The target is a DUF86 domain-containing protein from Methanoculleus.

Its sequence: MVLHALLVSIQASIDIANHLIAASSSRRPETYRESFAILCDEGLIPEDLSVQLSDLAGFRNVLVHLYCRLDLDEVYGVLQDDLPVVNRYRDLVRAMLRDRLLPE

The starting nanobody, numbered sequentially along its chain: QLQLVESGGGLVQAGGSLRLSCTASGSTWIMGWFRQGPGKEREFVALIAWSGRRTHYADSVKGRFTISRDNAKNTLYLQMNSLKSEDTAVYYCAAFLNDVREGDGKPYWGKGTRVTVSS

A model of the two together, with the target as the first chain:
């Protein structure tokens, strides 16, 4: 259950990035890393978060395809490190949407 | 078609060291090492994110093995120190393609390189 929720959250983060790029840029990313890099270049997320999200999307693929070869304790350790990253991204997206919808 | 070529395997005495390499034919994203010992299923050894900063290790190799990568050379490394007889296996390189538009996400595997640790 916790693993499934993490995979969904990572995919949602990727989908949000692509939606924001489509709304704010003519650039079309061809890689997961490029999606978050474009947000960073546009000033929408900081560079450290861009790198963290890119790495997290990579581990999502590992979890989807290779989870049966991983030790559950190792997966649990990954999940603990990943939740703060996803939460920080969510909070930044909320702030961006609030600023765009509620100008002074 | 992504191709992965491992090298650096060989025969080594317990307590010794080896460094494995895996060269990819193109850009990759997350990469890792897996191994298959005699009569066993293929098992996880180590993973590394594209950035090179986020790594994960199987408990059996922590403190002894170090994964790294050189993205300019499309090359993955595994430094294996303090080798034990139970580290004897065929070591496989795994890589994931970085393609936002494909929902595939399936790994590519190399042919493997054999490591034999004599006691």
């Amino acid at each position: 259950m916790v693993l499934h929720a993490l995979l969904v959250s990572i995919q949602a983060s990727i989908d949000i990035a692509n939606h924001l790029i489509a709304a704010s840029s003519s650039r079309r990313p061809e890689t997961y890393r490029e999606s978050f890099a474009i947000l960073c270049d546009e000033g929408l997320i900081p560079e450290d978060l861009s790198v963290q999200l890119s790495d997290l999307a990579g581990f999502r693929n590992v979890l989807v395809h290779l989870y049966c070869r991983l030790d559950l304790d190792e997966v649990y350790g990954v999940l603990q490190d990943d939740l703060p990253v996803v939460n920080r991204y969510r909070d930044l997206v909320r702030a961006m949407l609030r600023d765009r919808l509620l100008p002074e | 078609q992504l191709q992965l070529v491992e090298s650096g395997g060989g025969l080594v005495q317990a307590g010794g060291s080896l460094r494995l390499s895996c060269t990819a034919s193109g850009s990759t994203w997350i990469m890792g090492w897996f191994r298959q010992g005699p009569g066993k299923e293929r098992e996880f050894v180590a993973l590394i994110a594209w950035s090179g900063r986020r790594t994960h290790y199987a408990d059996s190799v922590k403190g002894r093995f170090t994964i790294s990568r050189d993205n300019a050379k499309n090359t993955l490394y595994l430094q294996m120190n303090s080798l034990k007889s139970e580290d004897t296996a065929v070591y496989y390189c795994a890589a994931f393609l970085n393609d936002v538009r494909e929902g595939d996400g399936k790994p590519y595997w190399g042919k493997g390189t054999r490591v034999t640790v004599s006691s």

The structures here are computed rather than measured, so every effect on binding is a prediction.

## Design 1: Asp99Leu + Pro107Tyr

As far as predicted binding goes, Asp99Leu + Pro107Tyr is neutral. The pair removes a charge and adds an aromatic ring in CDR3, the binder's third binding loop. Neither version can be placed reliably on the target, so we have no contacts to interpret. We keep the starting design.

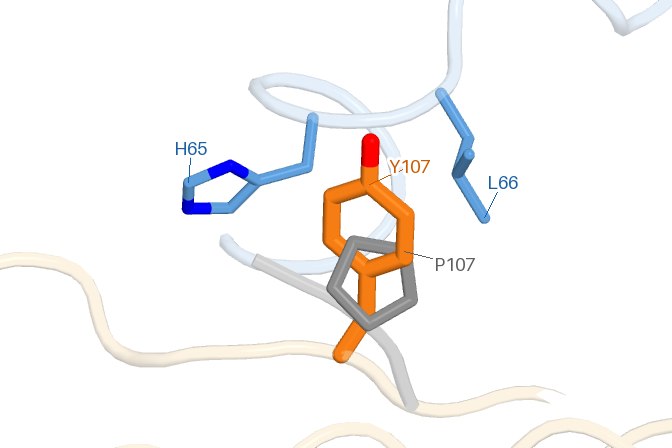
Pro107Tyr, with the old side chain gray, the new one orange, and target residues His65 and Leu66 blue. Throughout, dashed lines are the polar contacts of just the one model drawn; the discussion ignores those that don't recur across predictions.

## Design 2: Ile30Leu

Next comes Ile30Leu, and predicted binding worsens. This CDR1 side chain keeps its size but branches at a different carbon. Shape may matter, though with both placements uncertain we cannot say how. Ile30 stays.

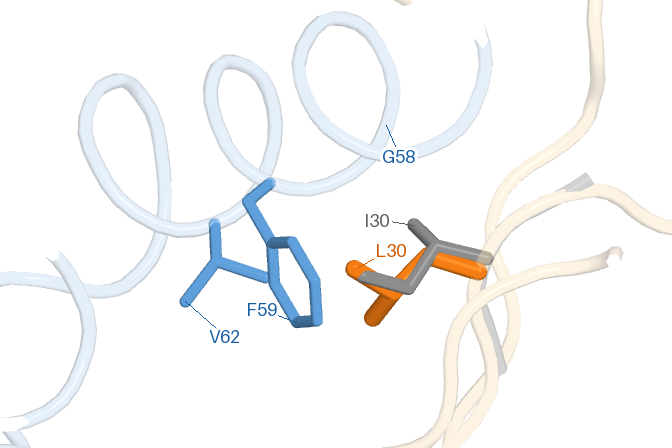
Ile30Leu beside target residues Gly58, Phe59 and Val62.

## Design 3: Leu47Trp + Pro107Ser

Once Leu47Trp + Pro107Ser is made, the binder is expected to grip more loosely than the starting design. One replacement adds bulk at the edge of CDR2, and the other frees the CDR3 backbone. We still lack a dependable picture of the complex and cannot blame either alone. Both are dropped.

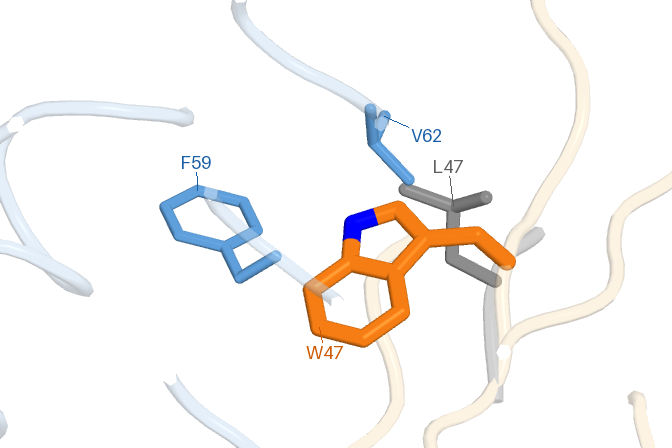
Leu47Trp beside target residues Phe59 and Val62.

## Design 4: Gly103Pro

For modelled binding, Gly103Pro is beneficial. The binder now settles into a definite position, yet Pro103 itself makes no consistent contact with the target. Glycine is flexible and proline constrained, so the gain may come from stiffening CDR3 in a useful shape. This becomes the best design so far.

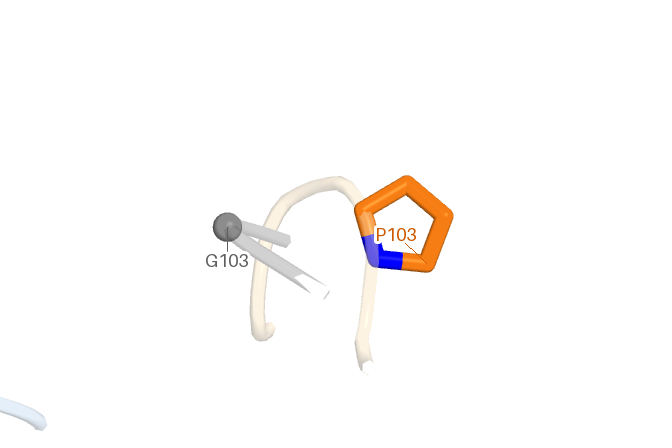
Gly103Pro, with the old binder laid onto the new pose and no target residue near enough to draw.

## Design 5: His56Pro + Asp104Tyr

We turn to His56Pro + Asp104Tyr, and predicted binding improves. Binder His56 rests against target Phe59 and Val78, and proline adds Val75 to that hydrophobic patch. Binder position 104 keeps its backbone hydrogen bond to target His65, while tyrosine also hydrogen-bonds to the target's Gln11 and lies against Arg60 and Val64. Next door, binder Pro103 gains a backbone hydrogen bond to target Arg60. Either replacement could explain the gain, and we carry both forward.

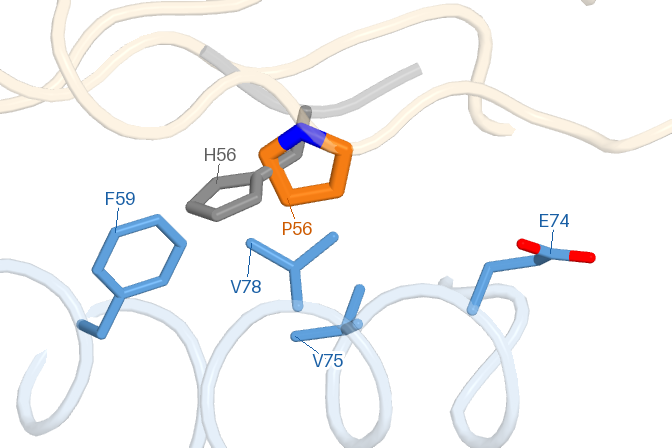
His56Pro among target residues Phe59, Glu74, Val75 and Val78.

## Design 6: Pro56Ser

With Pro56Ser, the modelled grip is looser than that of the best design so far. Proline fits against target Phe59, Val75 and Val78, whereas serine only grazes Glu74 and Val78. The salt bridge from binder Lys62 to target Glu74 also disappears. A small polar side chain seems a poor match for this greasy patch, and proline stays.

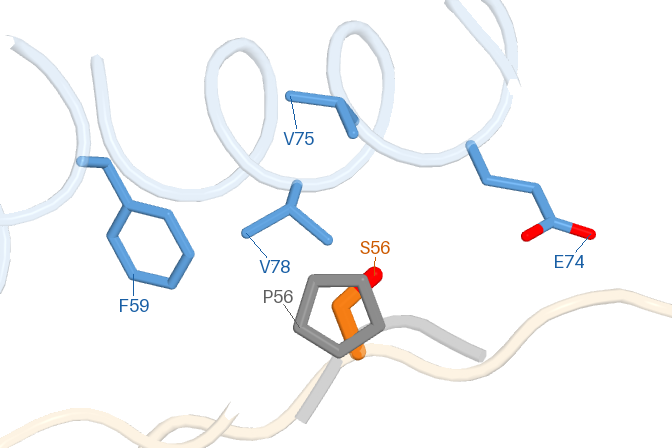
Pro56Ser among target residues Phe59, Glu74, Val75 and Val78.

## Design 7: Asn98Asp

In terms of computed binding, Asn98Asp is beneficial. Both side chains sit against target Thr31 and Tyr32, but asparagine hydrogen-bonds only to the backbone of Tyr32, while aspartate reaches that of Arg33 too. A target helix begins here, and its exposed backbone NH groups probably favor a negative charge. Elsewhere, target Arg69 gains packing from binder Phe34 and a salt bridge with binder Glu41. We carry Asp98 forward.

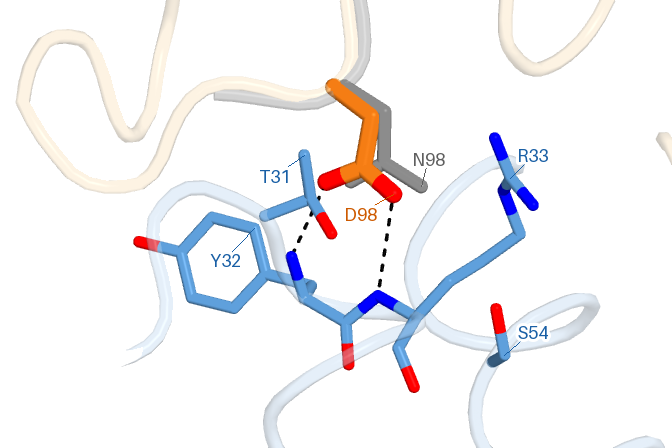
Asn98Asp with target residues Thr31, Tyr32, Arg33 and Ser54.

## Design 8: Ser51Asp + Arg53Thr

Now consider Ser51Asp + Arg53Thr: predicted binding holds. Binder Ser51 hydrogen-bonds to target Asp55. Aspartate gives up those bonds and brings like charges together, though it touches target Val51. Binder position 53 makes little contact either way. A new backbone hydrogen bond from binder Trp50 to target Asp55 may help offset the cost. Neither replacement is kept.

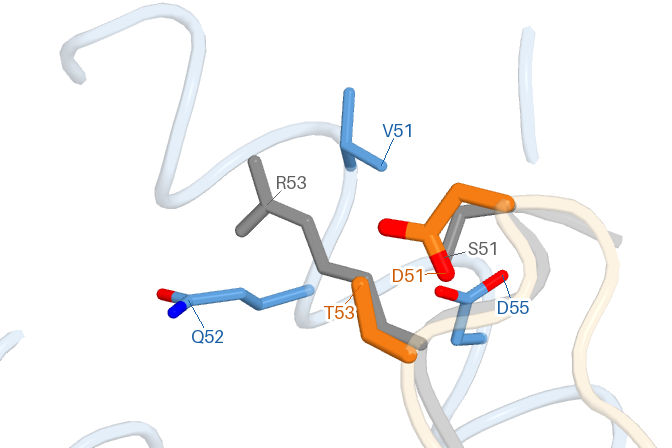
Ser51Asp + Arg53Thr with target residues Val51, Gln52 and Asp55.

## Design 9: Ala49Gly + Phe96Trp

After Ala49Gly + Phe96Trp, the binder is predicted to hold on less tightly than the best design so far. Glycine loses most of alanine's contact with target Asp55. Binder Phe96 nestles among target Asn61, Val62, His65 and Leu66, while tryptophan retains only Val62 and Leu66. The larger ring may fit poorly, but this pair cannot separate the two effects. We drop both.

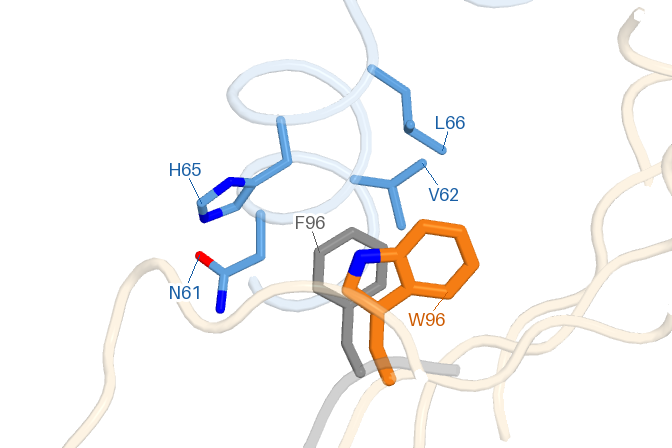
Phe96Trp among target residues Asn61, Val62, His65 and Leu66.

## Design 10: Asp98His

As far as predicted binding goes, Asp98His is severely detrimental. Histidine still touches target Thr31 but loses the packing against Tyr32 and the hydrogen bonds to the backbone of Tyr32 and Arg33. Together with the asparagine result, this suggests that the helix end prefers a compact, negatively charged acceptor. Asp98 stays.

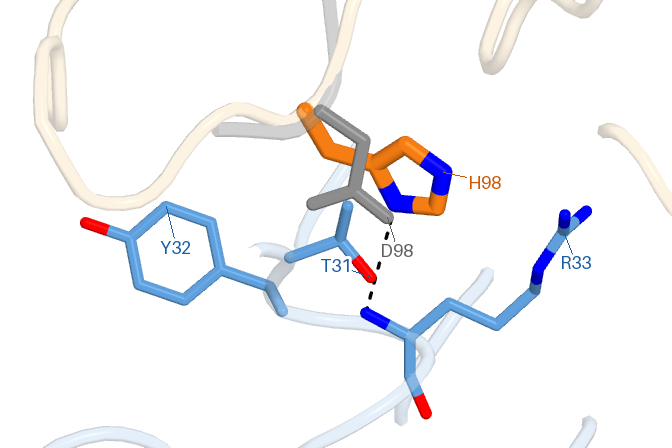
Asp98His with target residues Thr31, Tyr32 and Arg33.

## Design 11: Phe96Gly

Here the replacement is Phe96Gly, and computed binding worsens sharply. The ring's contacts with target Asn61, Val62, His65 and Leu66 shrink to a brush with Val62, and several binder contacts with target Arg69 go too. Removing the side chain probably leaves a hollow in the interface and may loosen CDR3. We keep phenylalanine.

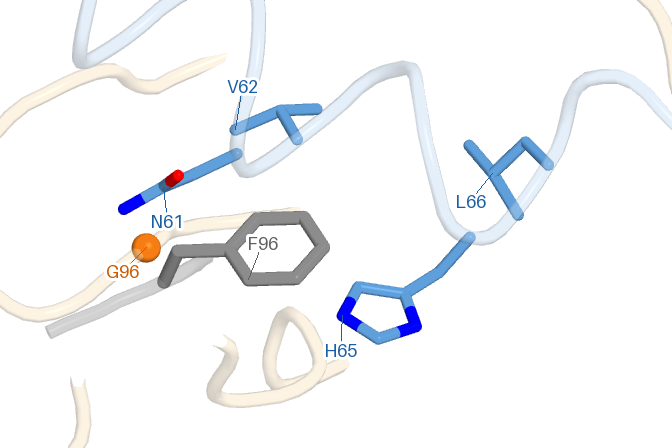
Phe96Gly among target residues Asn61, Val62, His65 and Leu66.

## Design 12: Trp29Thr

Once Trp29Thr is made, the expected grip roughly matches that of the best design so far. Tryptophan covers target Tyr32, Ala57 and Gly58 and hydrogen-bonds to the backbone of Ser54, while threonine keeps only Gly58. Binder Trp50 gains a backbone hydrogen bond to target Asp55, but the contacts do not fully explain why the loss is tolerated. Trp29 remains.

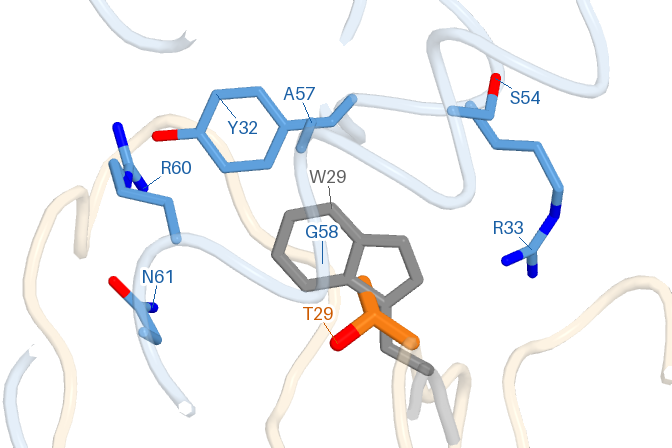
Trp29Thr with nearby target residues, including Tyr32, Ser54, Ala57 and Gly58.

## Design 13: Arg53Tyr + Phe96His

For modelled binding, Arg53Tyr + Phe96His is strongly detrimental. Where arginine hardly reaches the target, tyrosine lies against its Asp55 and hydrogen-bonds to its Asp82. Histidine, however, loses phenylalanine's contact with target Leu66, and binder Phe44 loses its backbone pairing with target Arg69. Given the glycine result, the smaller, more polar ring at 96 is the likelier cause, though it is not tested alone. Both are dropped.

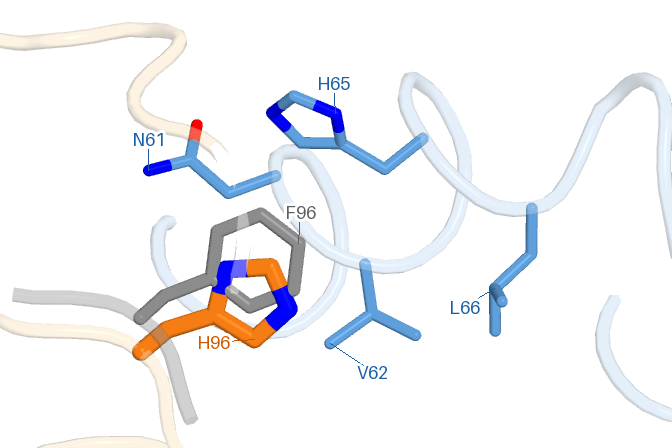
Phe96His among target residues Asn61, Val62, His65 and Leu66.

## Design 14: Tyr104Trp

We come to Tyr104Trp, and predicted binding holds. Tryptophan preserves the packing against target Arg60 and Val64 and the backbone hydrogen bond to His65, while the hydrogen bond to Gln11 becomes a packing contact. Tyrosine's hydroxyl therefore looks dispensable when another large ring fills the space. With no clear gain, Tyr104 stays.

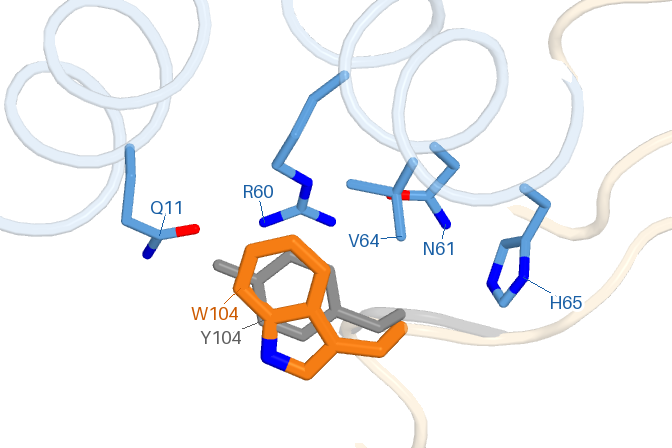
Tyr104Trp with target residues Gln11, Arg60, Asn61, Val64 and His65.

## Design 15: Gly105Asn

With Gly105Asn, the binder is predicted to grip about as tightly as the best design so far. The backbone hydrogen bond to target His65 survives, and asparagine adds a hydrogen bond to target Asn61. That bond may merely repay the cost of shedding water. We keep glycine.

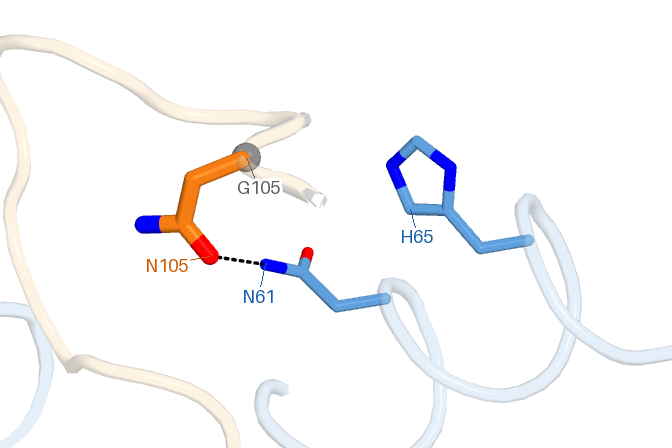
Gly105Asn beside target residues Asn61 and His65.

## Design 16: Trp50Tyr

In terms of computed binding, Trp50Tyr is neutral. Either ring lies against target Arg33, so the smaller aromatic appears sufficient. Binder Trp29 loses its hydrogen bond to target Ser54, and binder Glu41 its salt bridge with target Arg69, at no evident cost. Trp50 is retained.

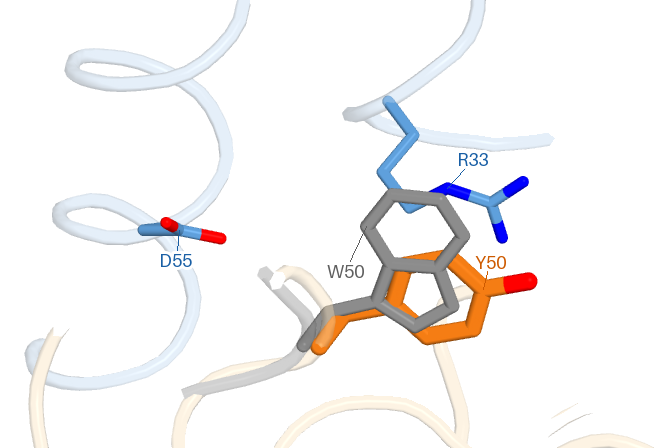
Trp50Tyr beside target residues Arg33 and Asp55.

## Design 17: Ile30Ala

Now take Ile30Ala: predicted binding holds. Isoleucine presses against target Gly58, Phe59 and Val62, while alanine only skims Gly58 and Val62. New contacts may compensate, as binder Ala49 meets target Phe59 and binder Pro103 meets target Tyr32. Ile30 stays.

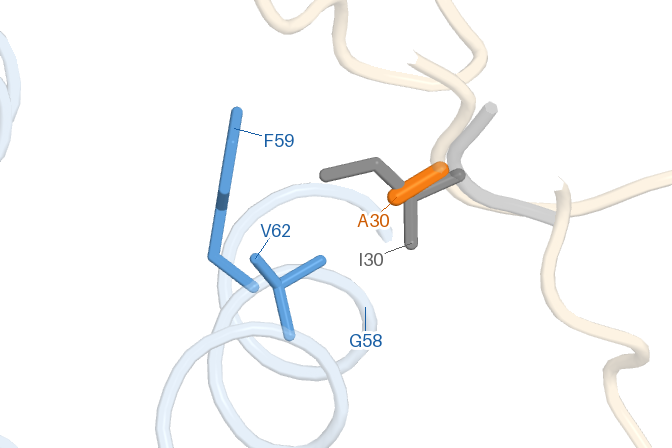
Ile30Ala beside target residues Gly58, Phe59 and Val62.

## What this target wants

The best design overall is Design 7, carrying His56Pro + Asn98Asp + Gly103Pro + Asp104Tyr. Its predicted binding is far better than the starting design's, with moderate confidence in the modelled interface.

Its sequence: QLQLVESGGGLVQAGGSLRLSCTASGSTWIMGWFRQGPGKEREFVALIAWSGRRTPYADSVKGRFTISRDNAKNTLYLQMNSLKSEDTAVYYCAAFLDDVREPYGKPYWGKGTRVTVSS

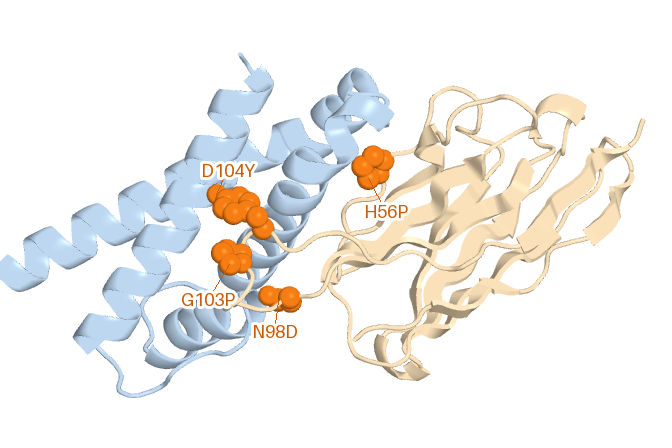
The final complex, with the target pale blue, the binder pale orange, and side chains that differ from the start as orange spheres.

The predictions most clearly favor three binder side chains: phenylalanine at 96 against the target helix bearing Val62 and Leu66, aspartate at 98 facing the backbone of target Tyr32 and Arg33, and nonpolar proline at 56 on target Phe59, Val75 and Val78. They also favor proline at binder position 103, probably for loop shape, and accept either tyrosine or tryptophan at 104 over target Arg60 and Val64.

Binder positions 29, 50 and 105 tolerate the replacements tried, and position 30 accepts alanine, although leucine fares worse in the starting design. Above all, the predictions argue against removing the ring at 96 or putting histidine at 98. They also disfavor serine at 56 and, on paired evidence only, tryptophan or histidine at 96.